Q: The target is thioredoxin from an unclassified member of the Cyanobacteriota: MSQVIHVDESNFPSVVVESDIPVVLDFYAPWCGPCRRLAPELDKLAVEFAGSVKIVKVNVDENSKLADAYQVRGLPTILFMKDGEVVDQHAGLLSLAQLRSYVLRLQ

The starting minibinder is: MSPRERLERLVEELRRRRKRMPWALLMEVVGSDLYYAFLKSYPHAQHVLRDPDASDEEYERADRELRAITREVEDAVEAAQ

The predicted pose of the binder on its target:
């Protein structure tokens, strides 16, 4: 069962902007150490909140227009979105407990 | 009307227009480049409105940029019809 969704500039509007449920959007790059440490926590979050939240990842190396649109400066950058709009954001690593706290506030 | 209020009203008007035409469909009509230029300006305006330290100059700049790109988008939609 697929849990974390990878998007690019072609499907971002339909998957993220027009999502009927809240989105946790992670801007990452393969070379980013903290991003690699965050990945398993996002996997756990995706399982825990399946059907209630979309966990979505964007590779900034391949999606520069998208990263620029959201003014991503450092990695990872995590956006917490509802109704196509950013409600909260965090630059840097987050623990599963912190991620869970952000997601519950989205509800 | 203050610069902040002017920007806020623009953002709300665009949010209302979104309900008549989903923005996912907008990309197909106006093309990727114009769509992502709009997508840059709209979240930026929201960011400025959330910033408690934003200046009137920042509100005015965000307002001008968002209005300009919105006109380009509207012109492209009209041309496609």

A: Every structure and outcome here is a computed prediction, untested by experiment.

Q: M27E/S32A/K40R alters the binder's second and third helices, where the original residues have no reliable contacts. It would impair predicted recognition of the target. True?

A: True, so the starting design stays. Neither version has a dependable position on the target, so contacts cannot explain why.

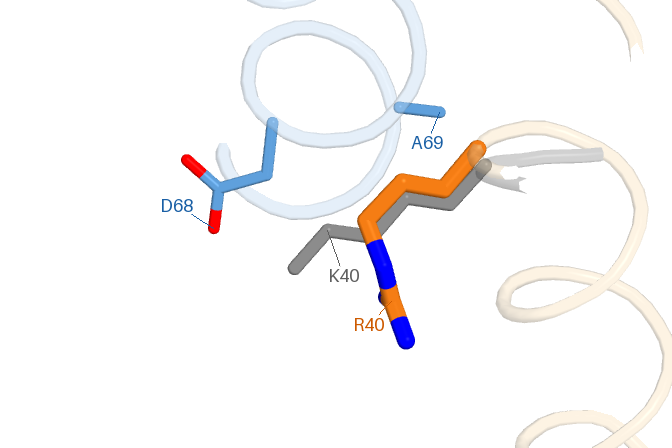
K40R near target Asp68 and Ala69, with the old side chain gray, the new one orange and target residues blue. Throughout, dashed lines are the polar contacts of just the one model drawn; a bond that most other predictions lack is treated as absent in the text.

Q: D33Y/Y35V/Y36E replaces three residues in helix 3, also without known partners. Is it predicted to bind less or more avidly than the start?

A: Less avidly. Its placement remains uncertain, as does the cause.

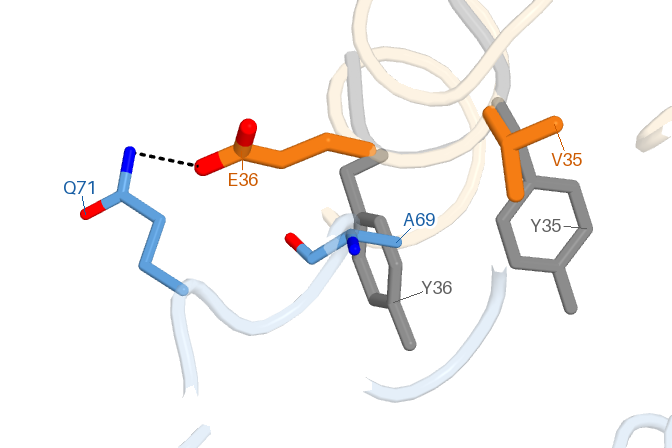
Y36E and Y35V near target Ala69 and Gln71, with the old binder overlaid on the new pose.

Q: Does R18K/P22Y/L39R, spanning helix 1, the following loop and helix 3, improve predicted binding?

A: No, it makes it worse, again with no trustworthy interface to interpret.

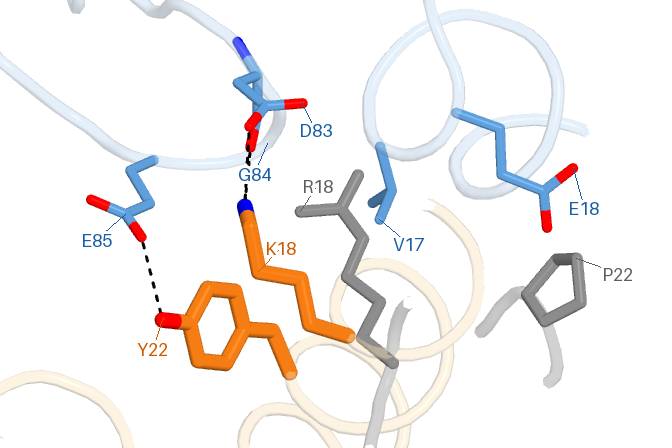
R18K and P22Y near target Val17, Glu18 and Glu85.

Q: R18M/Y36K/P43N, in helices 1 and 3, would impair modelled recognition. True?

A: True. No clear binding arrangement emerges, and the start remains the best design so far.

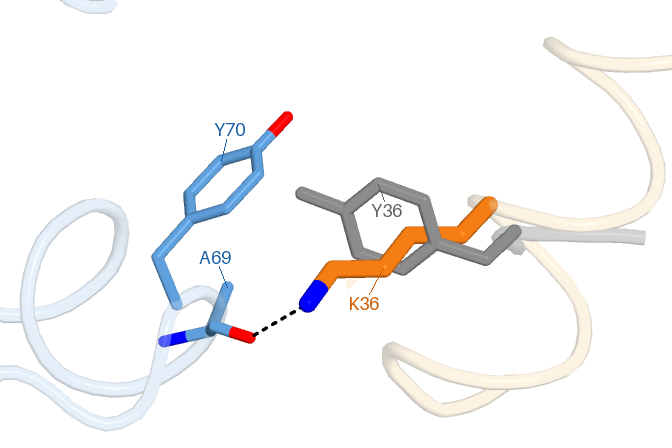
Y36K near target Ala69 and Tyr70, with the old binder overlaid on the new pose.

Q: W23A/M27F/H44N changes two residues in helix 2 and one in helix 3, none with established contacts. Should it bind less or more avidly?

A: Far more avidly, by prediction, and it becomes the best design so far. The binder now has a defined position. Its Ala23 nestles against target Pro13, Val17 and Glu18, with a backbone hydrogen bond to Glu18. Phe27 covers target Glu9, Ser10 and Pro13, and Asn44 hydrogen-bonds to target Gln71. Removing the bulky tryptophan may let helix 2 approach, though no substitution is isolated.

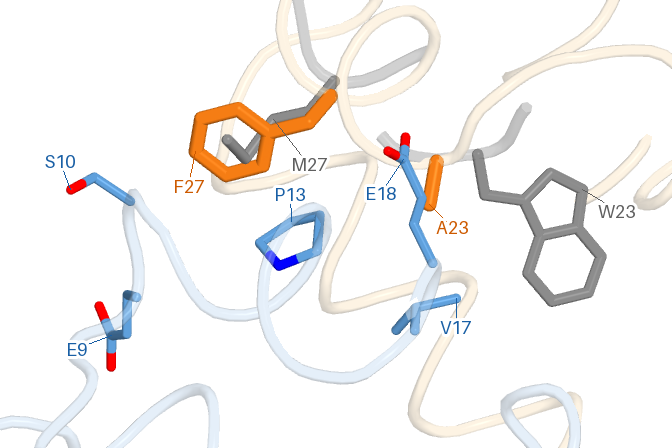
W23A and M27F beside target Glu9, Ser10, Pro13, Val17 and Glu18.

Q: In that binder's helix 3, Tyr42 and Gln46 hydrogen-bond to target Glu85, and Pro43 rests on target Tyr70. Does Y42F/P43V/Q46L improve predicted binding?

A: Yes, greatly, and these substitutions are carried forward too. Val43 keeps the contact with target Tyr70, while Leu46 lies against target Glu85 and Phe42 grazes it, both without hydrogen bonds. Binder His47 gains target Gln71, and Leu39 loses target Phe12. The contacts hardly explain so large a gain. Replacing proline may steady the helix, but the three changes share the result.

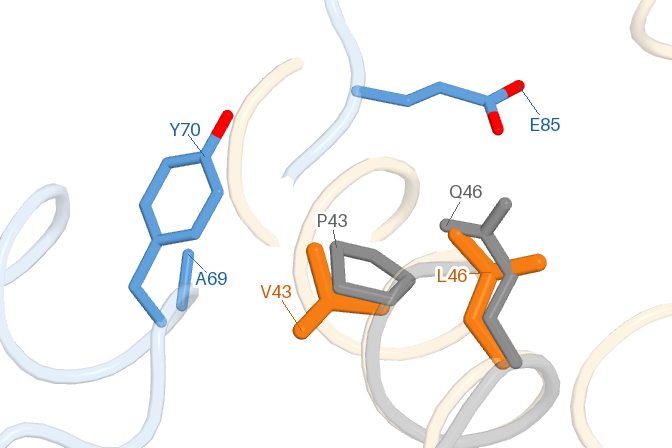
P43V and Q46L beside target Ala69, Tyr70 and Glu85.

Q: Binder Arg15 and Asp33 form salt bridges with target Glu85 and Lys65 respectively, and Phe27 covers target Glu9, Ser10 and Pro13. R15K/F27V/D33F would impair predicted recognition. True?

A: True, severely. Lys15 preserves its bridge, but Val27 reaches only target Pro13, Phe33 has no lasting partner, and binder Ser32 loses its hydrogen bond to target Lys65. Stripping that lysine of two polar partners while shrinking position 27 probably contributes.

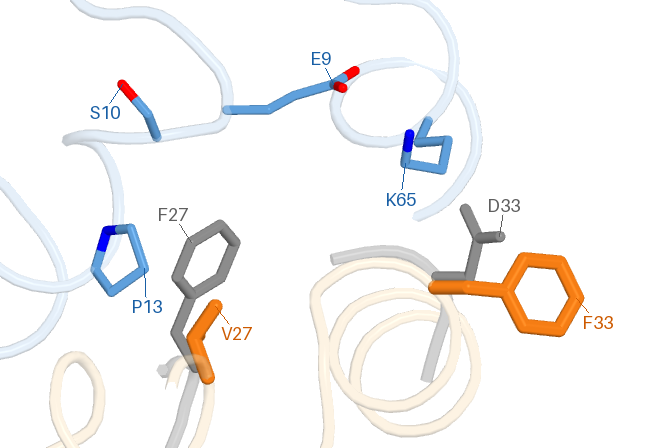
F27V and D33F with target Glu9, Ser10, Pro13 and Lys65.

Q: F27L/N44H/L46Q changes the same phenylalanine, along with the binder residues meeting target Gln71 and Glu85. Is it expected to bind less or more avidly than the best design so far?

A: About equally, so it is not adopted. Leu27 retains target Ser10 and Pro13, His44 hydrogen-bonds to target Gln71, and Gln46 touches target Glu85. Binder Arg18 trades its bridge to target Glu85 for contact with Val17, and His47 leaves target Gln71. Since positions 44 and 46 revert here, they may not have driven the earlier gains.

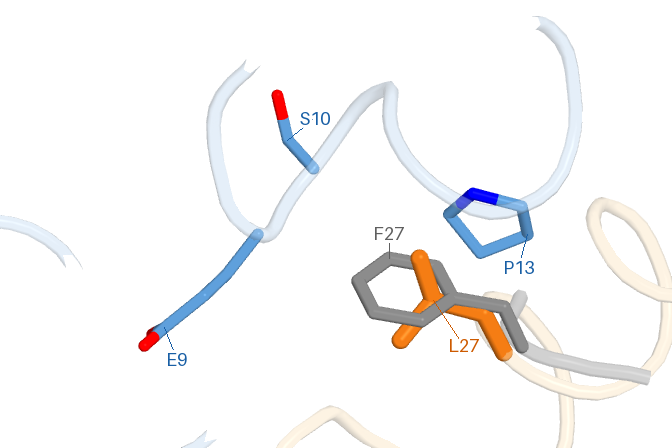
F27L beside target Glu9, Ser10 and Pro13.

Q: Binder Ala24 touches target Ser14 and bonds through its backbone to Glu18. Asp33 pairs with target Lys65, and Lys40 with target Asp68. Does A24Y/D33W/K40N improve predicted binding?

A: No, it makes it far worse, and the binder can no longer be placed reliably. Two salt bridges lose their charged partners, and tyrosine may not fit where alanine sits.

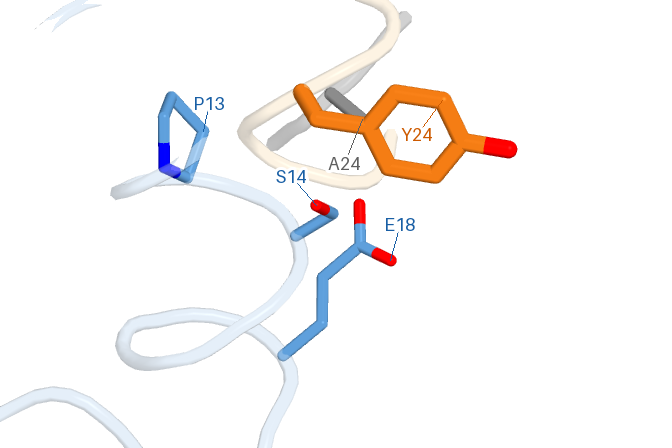
A24Y near target Pro13, Ser14 and Glu18, with the variant overlaid on the earlier pose.

Q: Binder Arg18 bridges to target Glu85, Phe42 grazes that residue, and Phe27 lies over target Pro13. R18S/F27Y/F42R would impair modelled recognition. True?

A: Not true; it stays about steady, and the variant is set aside. Tyr27 keeps all of phenylalanine's contacts, while Ser18 and Arg42 make none that persist. The Arg18 bridge seems dispensable, perhaps because binder Arg15 also pairs with that glutamate.

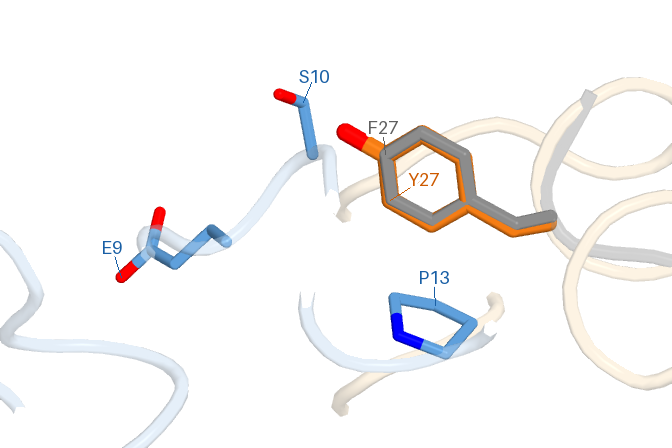
F27Y beside target Glu9, Ser10 and Pro13.

Q: Binder Arg15 and Leu46 meet target Glu85. Tyr36 sits among target Glu9, Phe12, Lys65 and Leu66, hydrogen-bonding to Glu9's backbone. Is R15E/Y36K/L46K predicted to bind less or more avidly?

A: Far less avidly, with no dependable placement. Glu15 could repel target Glu85, and lysine is probably a poor replacement for a ring in a partly hydrophobic site.

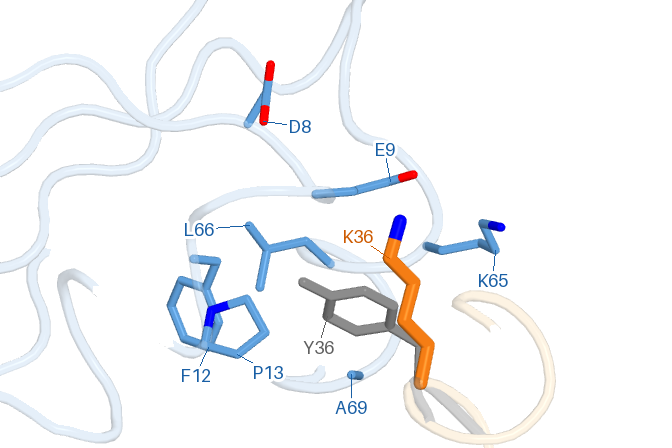
Y36K near target Glu9, Phe12, Lys65 and Leu66, with the variant overlaid on the earlier pose.

Q: Binder Ala24 adjoins target Ser14, Leu25 brushes target Glu18, and Leu39 rests on target Ala69 and Tyr70. Does A24E/L25V/L39P improve computed binding?

A: No, it is much worse, and the interface becomes uncertain. Proline may disrupt helix 3, and Glu24 would bring negative charge close to target Glu18.

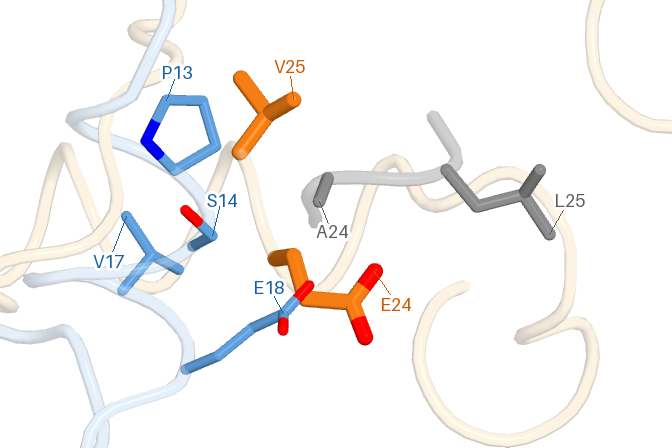
A24E and L25V near target Ser14 and Glu18, with the variant overlaid on the earlier pose.

Q: F27R/Y36M/H47Y replaces the binder rings touching target Pro13, Phe12 and Gln71, respectively. It would impair predicted recognition. True?

A: Not true; recognition holds roughly level, and the best design so far stands. Met36 keeps target Glu9, Lys65 and Leu66, while Arg27 takes over the hydrogen bond to Glu9's backbone. Tyr47 bonds to target Tyr70's backbone and touches Gln71 and Val86. Binder Leu39 picks up target Phe12, although Ser32 loses target Lys65. Gains plausibly offset losses.

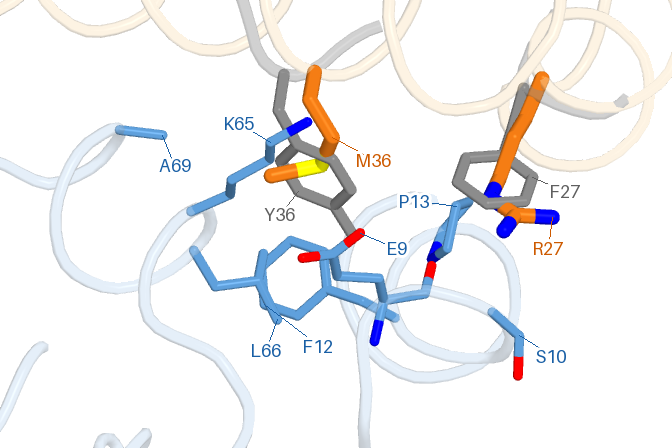
Y36M and F27R with target Glu9, Phe12, Pro13, Lys65 and Leu66.

Q: Binder Pro22 skims target Glu18, Leu39 contacts target Ala69 and Tyr70, and Arg50 hydrogen-bonds to target Val86's backbone. Should P22Q/L39Q/R50E bind less or more avidly?

A: Far less avidly, the prediction says. Gln22 changes little, Gln39 exchanges packing for a hydrogen bond to target Tyr70, Glu50 disengages, and binder Arg18 loses its bridge. Lost hydrophobic contact and added negative charge near target Glu85 are both plausible causes.

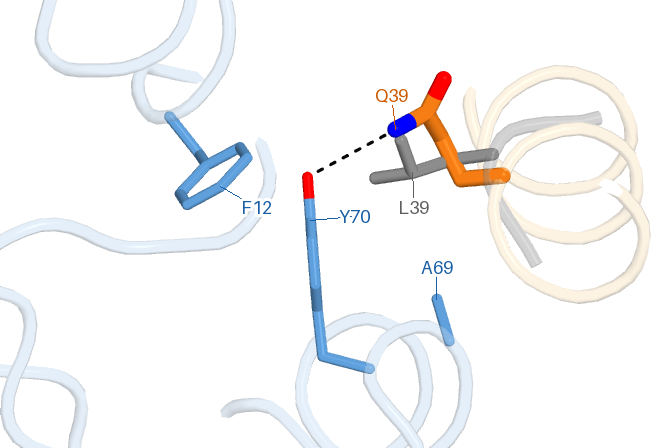
L39Q beside target Phe12, Ala69 and Tyr70.

Q: Binder Lys19 has no regular partner, Ala23 fits against target Pro13 and Val17, and Val43 touches target Tyr70. Does K19R/A23F/V43L improve predicted binding?

A: No, it worsens it sharply. Arg19 stays free and Leu43 keeps target Tyr70, but Phe23 loses target Pro13. Binder Ala24 loses its backbone bond to target Glu18, and Arg18 swaps its bridge for bonds to the target backbone. The larger ring may displace helix 2.

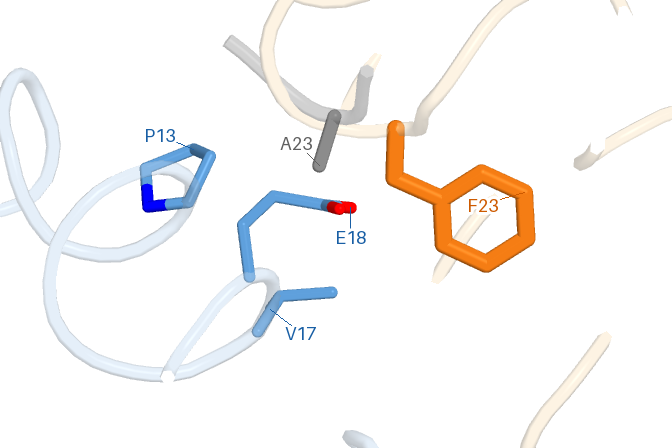
A23F beside target Pro13, Val17 and Glu18.

Q: R15G/A23I/F27Y changes an arginine paired with target Glu85 and two binder residues over target Pro13. It would impair modelled recognition. True?

A: True, and by a lot. Gly15 loses the bridge, while Ile23 and Tyr27 preserve their positions' contacts. Tyr27 appears in an earlier neutral variant, so suspicion falls on the missing bridge, glycine loosening helix 1, or crowding at position 23.

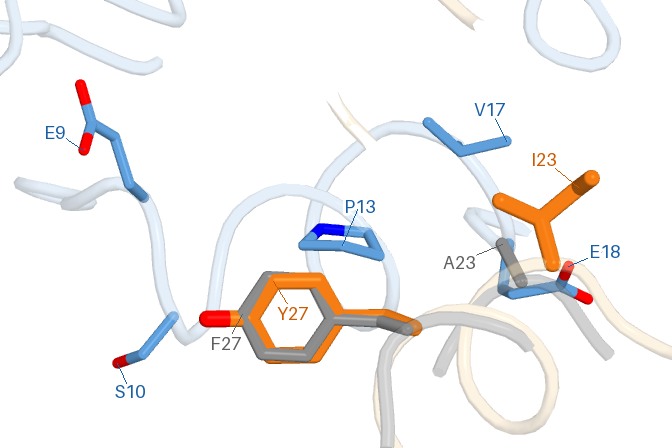
A23I and F27Y with target Glu9, Pro13, Val17 and Glu18.

Q: Binder Ala24 touches target Ser14, Phe27 reaches target Glu9, and Leu39 meets target Ala69 and Tyr70. Is A24G/F27L/L39F predicted to bind less or more avidly?

A: Less avidly. Phe39 adds target Phe12 and Val17, but Gly24 loses target Ser14, Leu27 loses target Glu9, and binder Asn44 and His47 both leave target Gln71. The bigger ring might shift helix 3, or glycine might loosen helix 2.

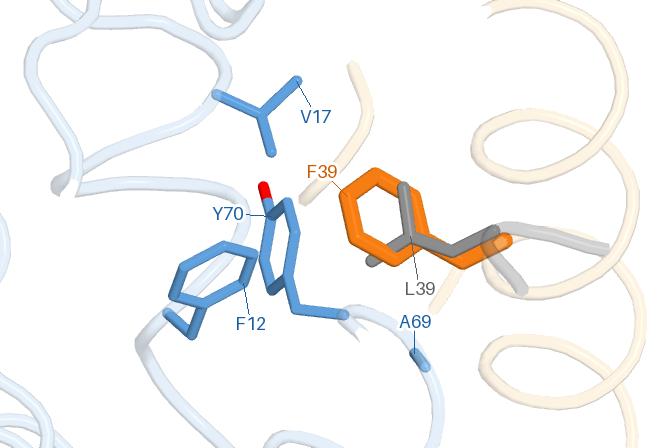
L39F among target Phe12, Val17, Ala69 and Tyr70.

Q: Binder Asp33 pairs with target Lys65, Phe42 grazes target Glu85, and Asn44 bonds to target Gln71. Does D33N/F42L/N44L improve predicted binding?

A: No, it is roughly neutral and is not kept. Asn33 hydrogen-bonds to target Lys65, Leu42 has no stable contact, and Leu44 leans on target Gln71. A neutral polar partner for the lysine apparently suffices here.

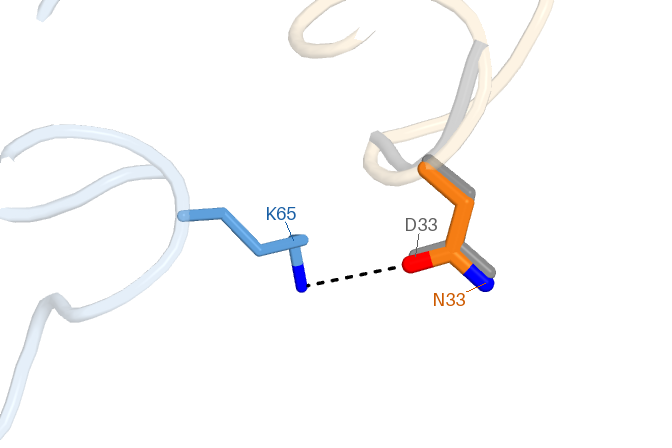
D33N beside target Lys65.

Q: Which design comes out best overall?

A: The one carrying W23A/M27F/H44N and Y42F/P43V/Q46L, predicted to bind far better than the start: MSPRERLERLVEELRRRRKRMPAALLFEVVGSDLYYAFLKSFVNALHVLRDPDASDEEYERADRELRAITREVEDAVEAAQ

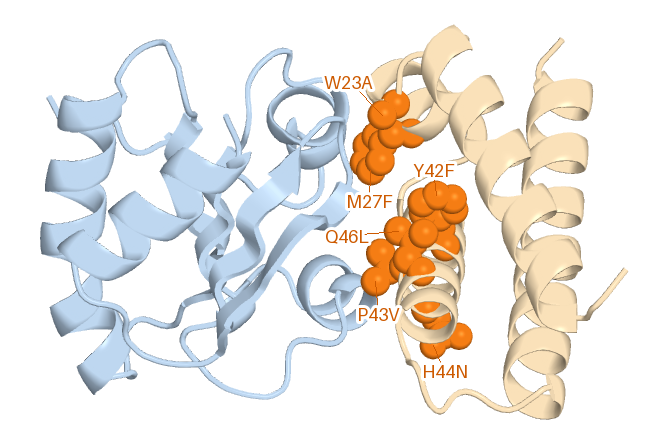
The final complex, with the target pale blue, the binder pale orange and side chains that differ from the start as orange spheres.

Q: What does this target want from a binder?

A: Because the substitutions come in groups, the preferences are inferences. On binder helix 2, the predictions favor small alanines at 23 and 24, close against target Pro13, Ser14, Val17 and Glu18. Position 27 suits a sizeable side chain reaching target Ser10 and Pro13.

On helix 3, they favor a large, mostly nonpolar residue at 36 by target Leu66, with Leu39 and Val43 against target Tyr70. Polar partners surround this patch: Arg15 for target Glu85, aspartate or asparagine at 33 for target Lys65, Lys40 for target Asp68, and Arg50 for target Val86's backbone. Binder positions 18, 42, 44 and 47 appear more forgiving.

The predictions argue against bulk at 23 or 24, aromatics at 33, charge at 36, polar residues at 39, proline within helix 3, and acidic residues at 15 or 50.